# Nanobody substitutions against sulfur carrier protein CysO

Target, CysO from Chloroflexota: MAKVRLAPVLRSFAGGSKIVNAQGDTLGALLTNLYQSYPSLKEQIQPEQELSRFVNVYVDDQDVRYLQGLETPVSESATVTLLPAMAGGR

Starting nanobody, numbered sequentially: QVQLQESGGGLVQAGGSLRLSCAASGRTSGINWMGWYRQAPGKEREFVATIFVEGDAYYADSVKGRFTISRDNAKNTVYLQMNSLKPEDTAVYYCAAATRPILLRKPGAPSSYNYWGQGTQVTVSS

In silico complex, binder last:
């Protein structure tokens, strides 16, 4: 299972956890698996089909927007990091 | 169960500064977000700024660069430093707190905040 590291602002959507495990060969599959355990994280990370512009996603410290997005390969030893992307009112 | 008390409002000339404070009391351990809204006469209440317990801060576009939100978790107090004040900043400023998670795409949604203060008047004269 890959490790999913959550920024503090996201942890309340995962029961307060700083790190959770998820399975999937791609980021998209891994995130779908994550939402099965923590459905409220979907509202933050992927409320529609695409990744939210208000959350940045990194696979092994590389921003997936510069990789293959949801199709980015994720190994079992990978670390996926979720950070807030944008400050400001909406 | 949570009470919010604002202070620091007043009359100031355009270009001036004020610092608002909001102290939370009661069952404060569940408060994750504290923020500020404002309401001018005849207008809808408007989001100003909010801050997470770990320091992540979010601002309305109209105040970015001029206002700074901060908090002292030991005192359960949030602050709003307001610089370069304009007459259009004139409003009653309300402190708000949330014990529920907030969507980052909607940090200013008023329904996310379940506790509200009584407000403090800020008047900016030209």
């Amino acid at each position: 299972m890959a490790k999913v590291r959550l920024a503090p602002v996201l942890r309340s959507f995962a029961g307060g956890s700083k790190i959770v495990n998820a399975q999937g060969d791609t980021l998209g599959a891994l995130l779908t698996n994550l939402y099965q355990s923590y459905p409220s994280l979907k509202e933050q990370i992927q409320p529609e089909q695409e990744l939210s512009r208000f959350v940045n996603v990194y696979v092994d410290d590389q921003d997936v927007r510069y990789l293959q997005g949801l199709e980015t390969p994720v190994s079992e030893s990978a670390t996926v990091t979720l950070l807030p992307a944008m400050a400001g009112g909406r | 169960q949570v009470q919010l008390q604002e202070s620091g409002g007043g009359l100031v000339q355009a270009g001036g500064s004020l610092r608002l404070s909001c102290a939370a009391s009661g069952r404060t351990s569940g408060i994750n977000w504290m923020g500020w809204y404002r309401q001018a006469p005849g207008k809808e209440r408007e989001f100003v700024a909010t801050i997470f317990v770990e320091g992540d801060a979010y601002y309305a576009d109209s105040v970015k660069g001029r206002f700074t939100i901060s908090r002292d978790n030991a005192k359960n107090t949030v602050y709003l430093q307001m610089n370069s004040l304009k007459p259009e900043d004139t409003a009653v400023y309300y402190c708000a707190a949330a014990t529920r998670p907030i969507l980052l795409r909607k940090p200013g949604a008023p329904s996310s905040y379940n506790y509200w203060g009584q407000g403090t008047q800020v008047t900016v004269s030209s």

All structures and binding effects here are computed predictions, not measurements.

## Step 1: G55V, D56V and P101G

How does the starting design, the first baseline, respond to two valines in CDR2 and a glycine in CDR3?

Result: The variant scores far below it and cannot be placed reliably on CysO. Binder Pro101 lay against target Ser12 and Phe13, so glycine may remove packing and loosen the loop, though its effect is not isolated.

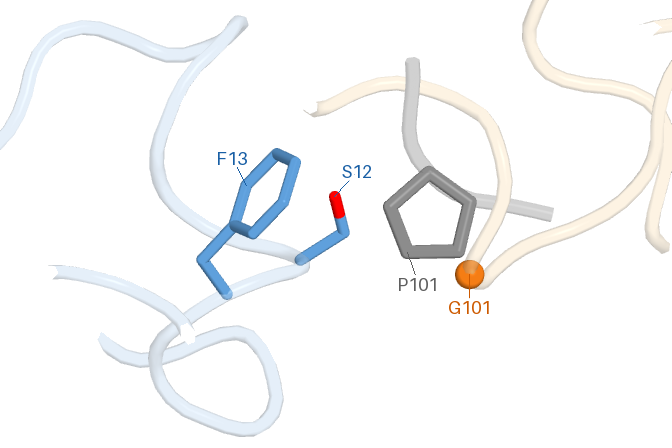
P101G overlaid on the earlier pose, with the old side chain gray, the new orange, and target Ser12 and Phe13 blue. In every panel, a dashed line is a polar contact in that particular model; the discussion ignores those that don't recur across predictions.

## Step 2: D56V

What happens when only the binder's Asp56 becomes valine?

Result: D56V is predicted to boost binding and joins the baseline. Aspartate only grazed target Pro84, whereas valine rests against it. A nonpolar side chain probably suits the proline ring better than a charged one.

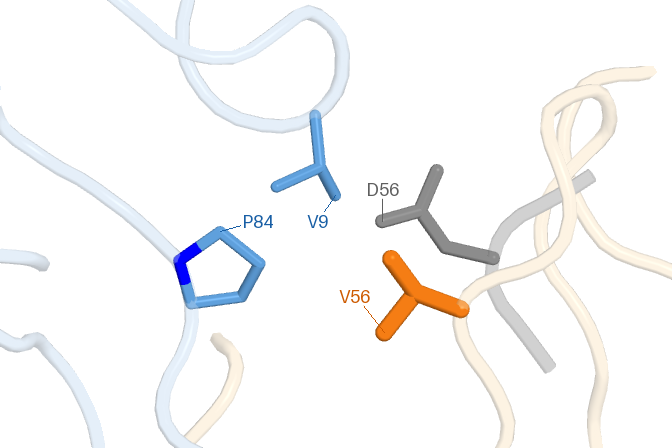
D56V beside target Val9 and Pro84.

## Step 3: W33M, L104V and R105H

What follows from methionine in CDR1 together with valine and histidine in CDR3?

Result: The combination scores far below the baseline, with no dependable binding pose. Binder Trp33 and Leu104 both met target Val9, and binder Arg105 formed a salt bridge with target Glu43. Any of the smaller replacements could be responsible.

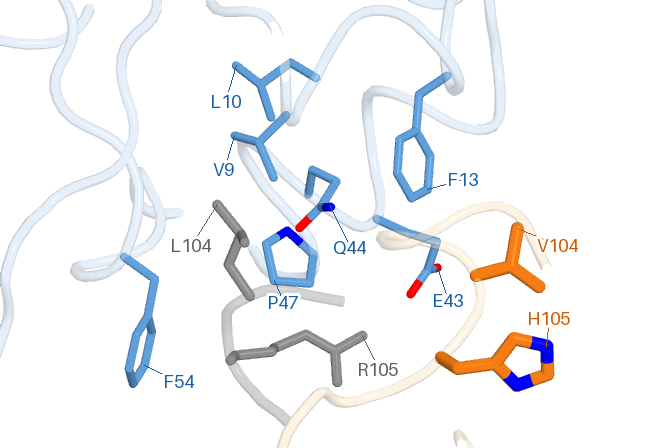
L104V and R105H overlaid on the earlier pose, with target Val9, Leu10, Phe13, Glu43, Gln44, Pro47 and Phe54.

## Step 4: F52Y, E54T and P101G

How do tyrosine and threonine in CDR2 fare alongside glycine in CDR3?

Result: They are predicted to diminish binding greatly, and the pose becomes uncertain. Binder Phe52 and Glu54 both touched target Pro8. The recurrence of P101G from step 1 casts suspicion on glycine without proving it the cause.

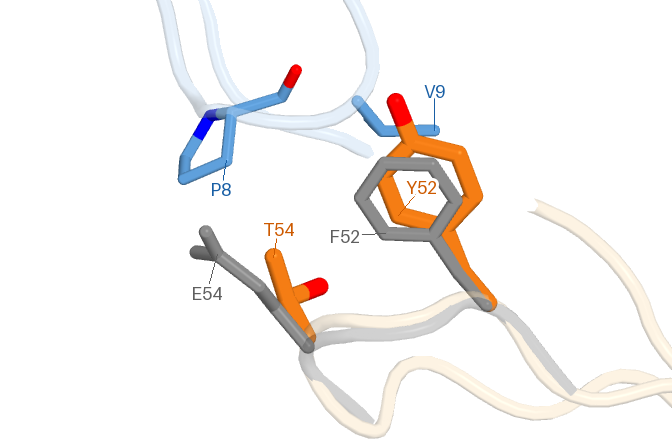
F52Y and E54T overlaid on the earlier pose, near target Pro8 and Val9.

## Step 5: F52Y, V56A and L103F

What if binder positions 52 and 103 grow while 56 shrinks?

Result: This variant scores far below the baseline, and its placement is unreliable. Alanine may give up the contact with target Pro84, or either larger side chain may crowd the interface.

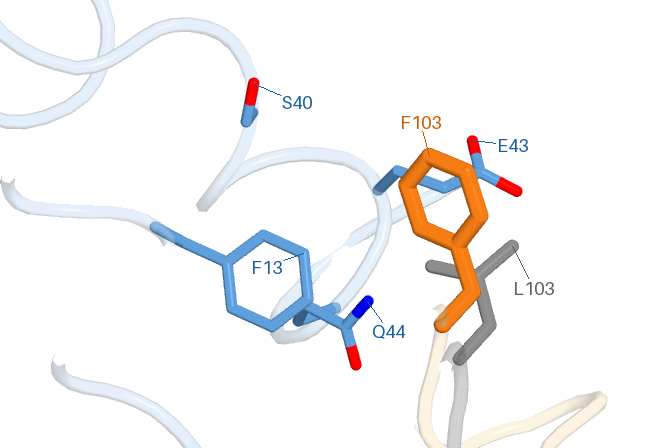
L103F among target Phe13, Ser40, Glu43 and Gln44.

## Step 6: G55V

What does valine do on its own in place of CDR2's Gly55?

Result: The nanobody is predicted to bind more weakly. Neither residue keeps a contact with CysO, but neighboring binder Glu54 loses its contact with target Pro8. The loop may need a backbone shape that glycine adopts more easily.

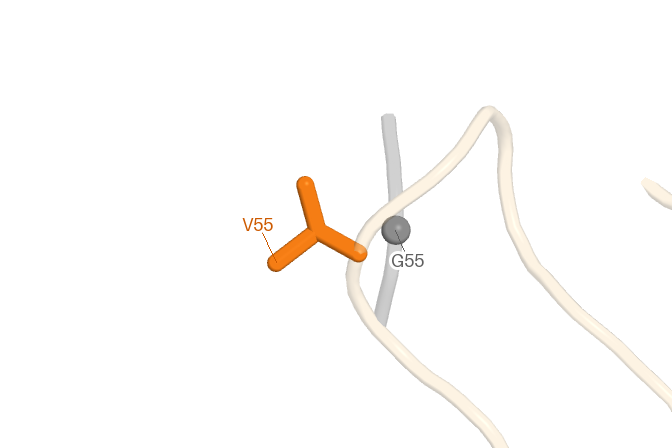
G55V, with no target residue near enough to draw.

## Step 7: F52W

How does tryptophan compare with the smaller Phe52 in CDR2?

Result: It scores below the baseline. Both rings lie against target Pro8 and Val9, so the extra bulk finds no new partner. The contacts do not explain the decline.

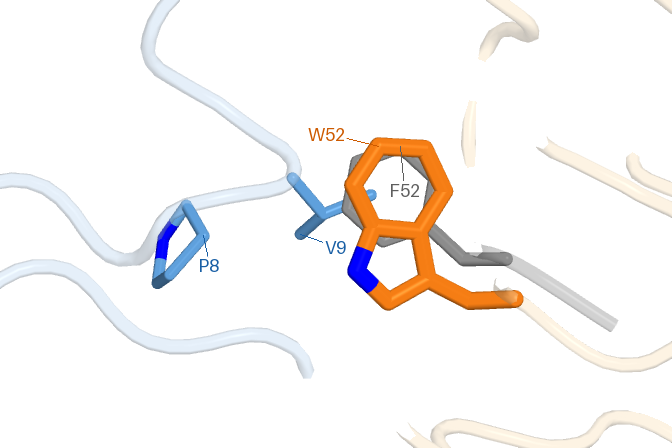
F52W beside target Pro8 and Val9.

## Step 8: Y58N

What is the effect of exchanging CDR2's Tyr58 for asparagine?

Result: Y58N is predicted to diminish binding. Tyrosine brushed target Pro84 and Ala85, while the shorter asparagine holds no lasting contact. Even that light touch may be useful.

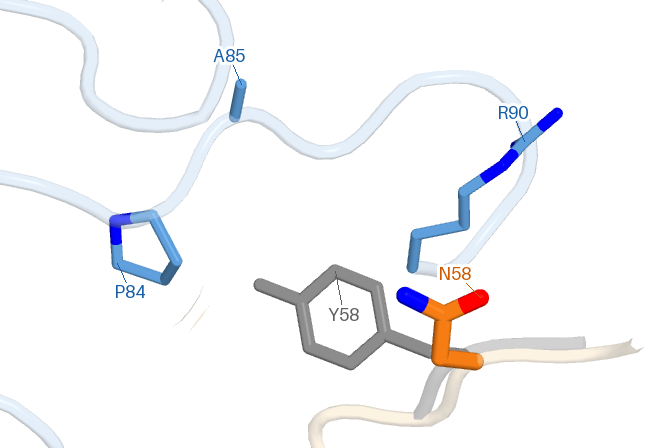
Y58N near target Pro84, Ala85 and Arg90.

## Step 9: F52W, E54T and P107V

What happens when F52W comes with threonine in CDR2 and valine in CDR3?

Result: The variant scores above the baseline, and all three substitutions carry forward. Binder Trp52 meets target Val9, though positions 52 and 54 lose contact with target Pro8 here. Binder Tyr58 gains a hydrogen bond to the backbone of target Ala85.

Since F52W alone scores lower, E54T, P107V or the combination probably supplies the gain. Binder position 107 has no persistent target contact before or after, so its influence would likely be indirect.

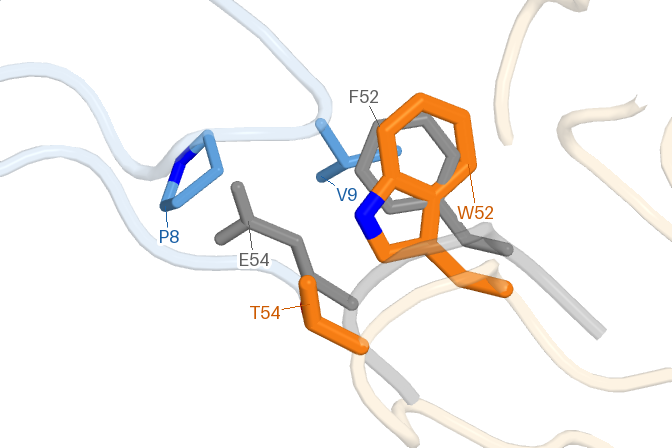
F52W and E54T beside target Pro8 and Val9.

## Step 10: A57Y

How does tyrosine perform in place of CDR2's small Ala57?

Result: The design is predicted to bind more tightly and becomes the baseline. Alanine scarcely reached target Met86, while tyrosine settles against it. Aromatic rings often pair well with methionine, which may explain the gain.

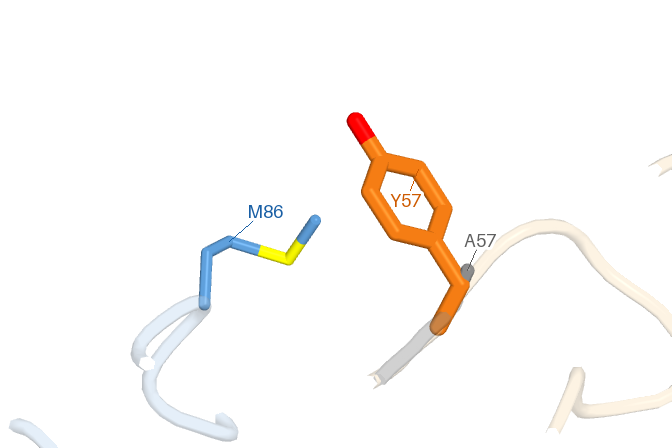
A57Y beside target Met86.

## Step 11: R105V

What if CDR3's long, charged Arg105 becomes valine?

Result: Predicted binding diminishes sharply. Arginine made a salt bridge with target Glu43, hydrogen-bonded to its backbone, and lay along target Pro47 and Phe54. Valine keeps only the Phe54 contact, suggesting that charge and reach matter.

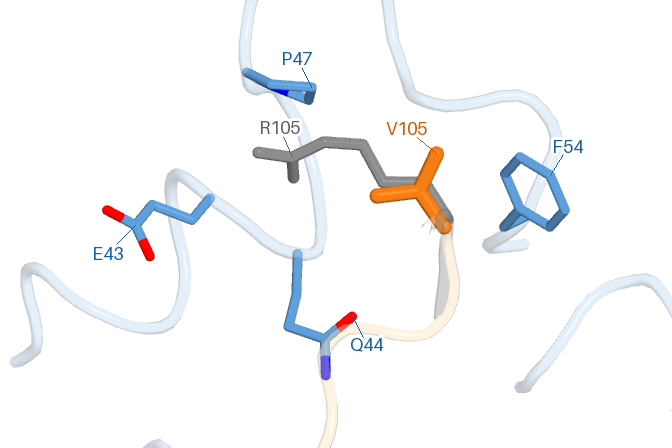
R105V with target Glu43, Gln44, Pro47 and Phe54.

## Step 12: L103I

Does it matter whether CDR3 carries Leu103 or its isomer, isoleucine?

Result: The two score about the same, and leucine stays. Each contacts target Phe13, Glu43 and Gln44, so this site appears to tolerate different branching at equal size.

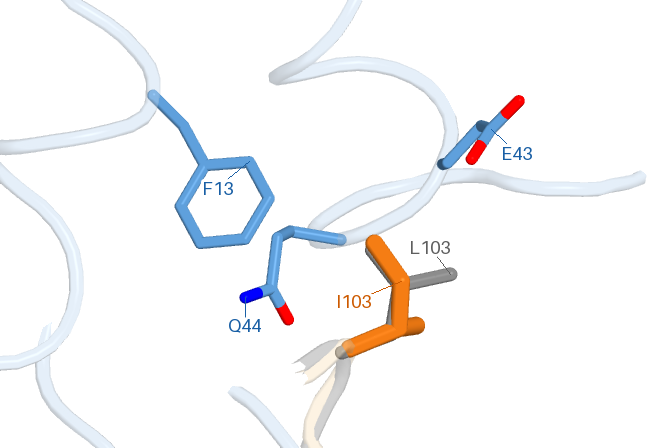
L103I against target Phe13, Glu43 and Gln44.

## Step 13: L104M

What does flexible methionine do in place of CDR3's Leu104?

Result: L104M scores far below the baseline. Methionine retains leucine's backbone hydrogen bond to target Gln44 and contacts with target Phe54 and Pro84, and adds target Val9 and Leu10. The contacts do not explain the drop: touching more residues need not mean fitting better.

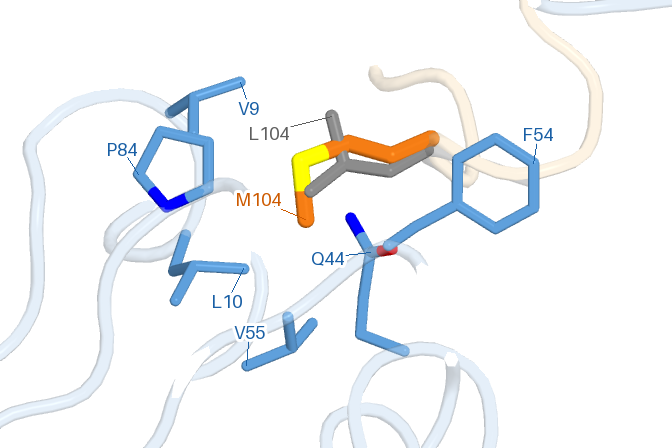
L104M among target Val9, Leu10, Gln44, Phe54, Val55 and Pro84.

## Step 14: Y59F

What comes of removing the hydroxyl from CDR2's Tyr59?

Result: Predicted binding is essentially unchanged, so tyrosine remains. Phenylalanine sits against target Gly88, which tyrosine only skimmed, but neither that contact nor the hydroxyl seems decisive.

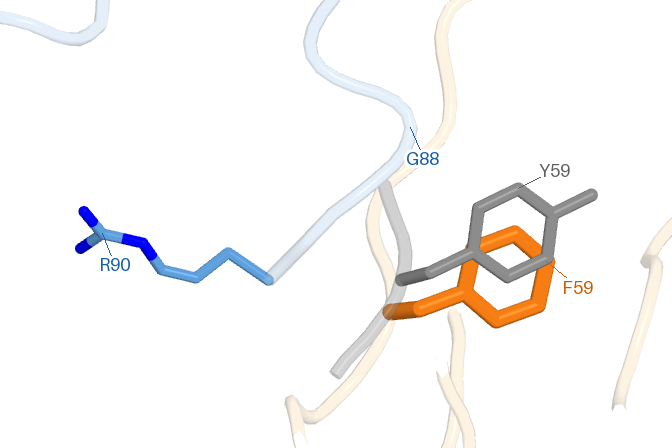
Y59F near target Gly88 and Arg90.

## Step 15: L104Y

How does the nanobody respond when its Leu104 becomes tyrosine?

Result: It is predicted to bind far more weakly, and no trustworthy pose emerges. Leucine's place against target Phe54 and Pro84 may not accommodate a large ring with a polar tip.

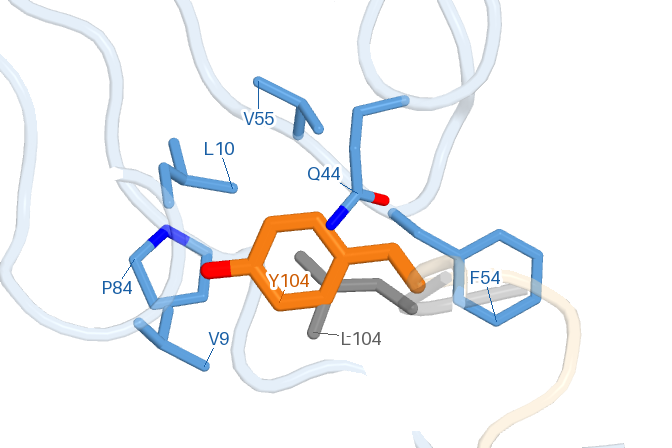
L104Y overlaid on the earlier pose, with target Val9, Leu10, Gln44, Phe54, Val55 and Pro84.

## Step 16: R105K

What happens if lysine, also positively charged, replaces binder Arg105?

Result: Lysine scores below the baseline. It touches target Phe54 but loses arginine's links to target Glu43 and Pro47. Charge alone seems insufficient; arginine's flat guanidinium group probably offers better hydrogen-bond geometry.

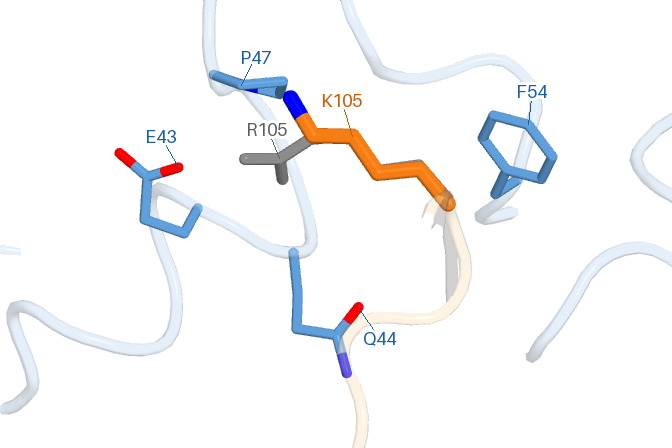
R105K with target Glu43, Gln44, Pro47 and Phe54.

## Step 17: R105G

What if binder Arg105 becomes glycine, with no side chain?

Result: R105G is predicted to diminish binding, though less severely than R105V. Only a faint contact with target Phe54 survives, while binder Tyr57 gains one with target Gly88. Both substitutions lose the bonds to target Glu43, so valine's branching may impose an extra cost on the loop.

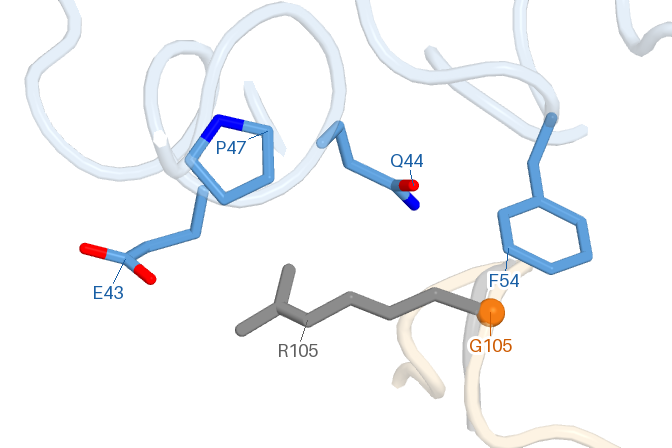
R105G with target Glu43, Gln44, Pro47 and Phe54.

## Step 18: L103W

How does tryptophan fare in place of binder Leu103?

Result: It scores far below the baseline. It meets the same target residues as leucine, Phe13, Glu43 and Gln44, so the contacts give no clear reason. With isoleucine tolerated, excess bulk is a plausible cause.

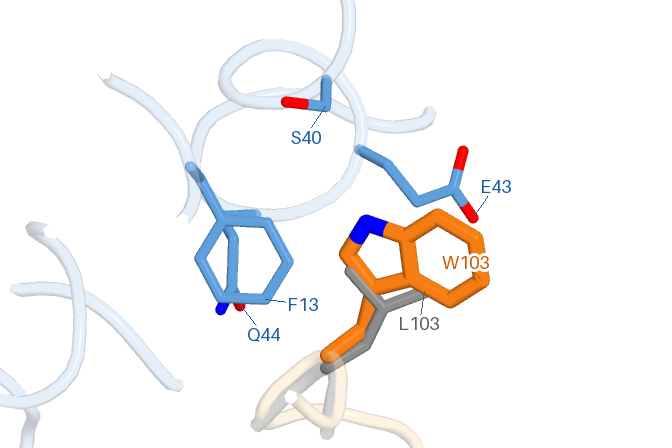
L103W among target Phe13, Ser40, Glu43 and Gln44.

## Step 19: W52F, T54E and Y57A

What follows from returning these three CDR2 positions to their starting residues?

Result: The variant scores about level with the baseline, which is kept. Binder position 52 touches target Pro8 and Val9 either way. Binder Ala57 loses target Met86, but binder Glu54 regains target Pro8, and binder Val56 and Leu104 pick up target Val9, perhaps compensating. This variant differs from the step 2 design only by P107V, which suggests that substitution contributes in step 9.

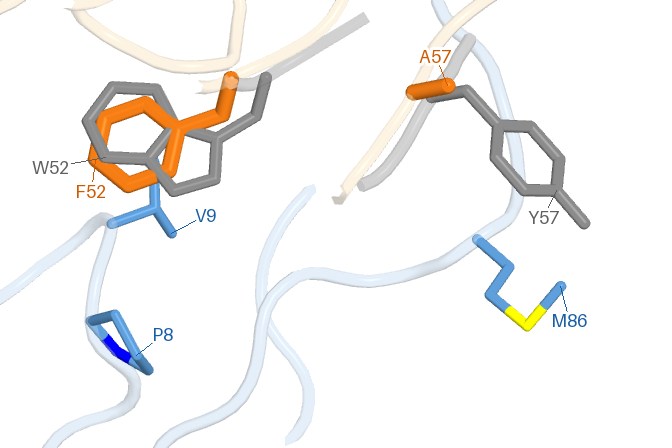
W52F and Y57A near target Pro8, Val9 and Met86.

## The final design and what CysO wants

The best design, from step 10, carries F52W, E54T, D56V, A57Y and P107V. It scores far above the start, with a confidently predicted interface.

Final sequence: QVQLQESGGGLVQAGGSLRLSCAASGRTSGINWMGWYRQAPGKEREFVATIWVTGVYYYADSVKGRFTISRDNAKNTVYLQMNSLKPEDTAVYYCAAATRPILLRKVGAPSSYNYWGQGTQVTVSS

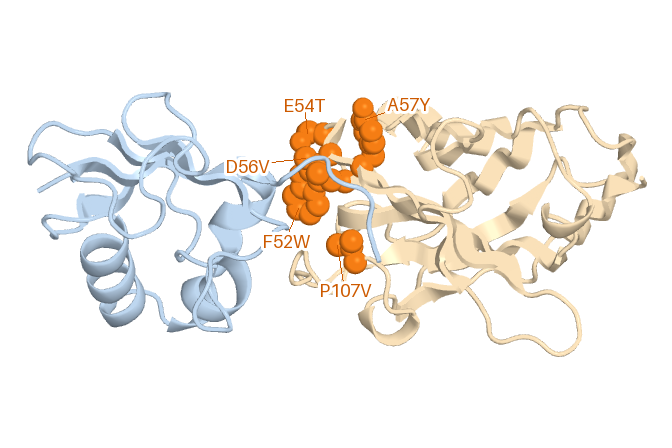
The final complex, with CysO pale blue, the nanobody pale orange and substituted side chains as orange spheres.

The predictions favor a closely fitted CDR3: leucine or isoleucine at 103 against target Phe13, leucine at 104 against target Phe54 and Pro84 with a backbone hydrogen bond to target Gln44, and arginine at 105 for target Glu43. Binder Pro101 and Trp33 cover the target helix bearing Val9, Ser12 and Phe13 and seem worth keeping, though neither is tested alone.

In CDR2, they favor nonpolar valine at 56 for target Pro84, tyrosine at 58 near target Ala85, and glycine at 55. The value of tyrosine at 57 against target Met86, and the choice of ring at 52, appear to depend on the other substitutions. Valine at binder position 107 may help indirectly.

The predictions argue against tryptophan at binder position 103, methionine or tyrosine at 104, and replacing Arg105, even with lysine.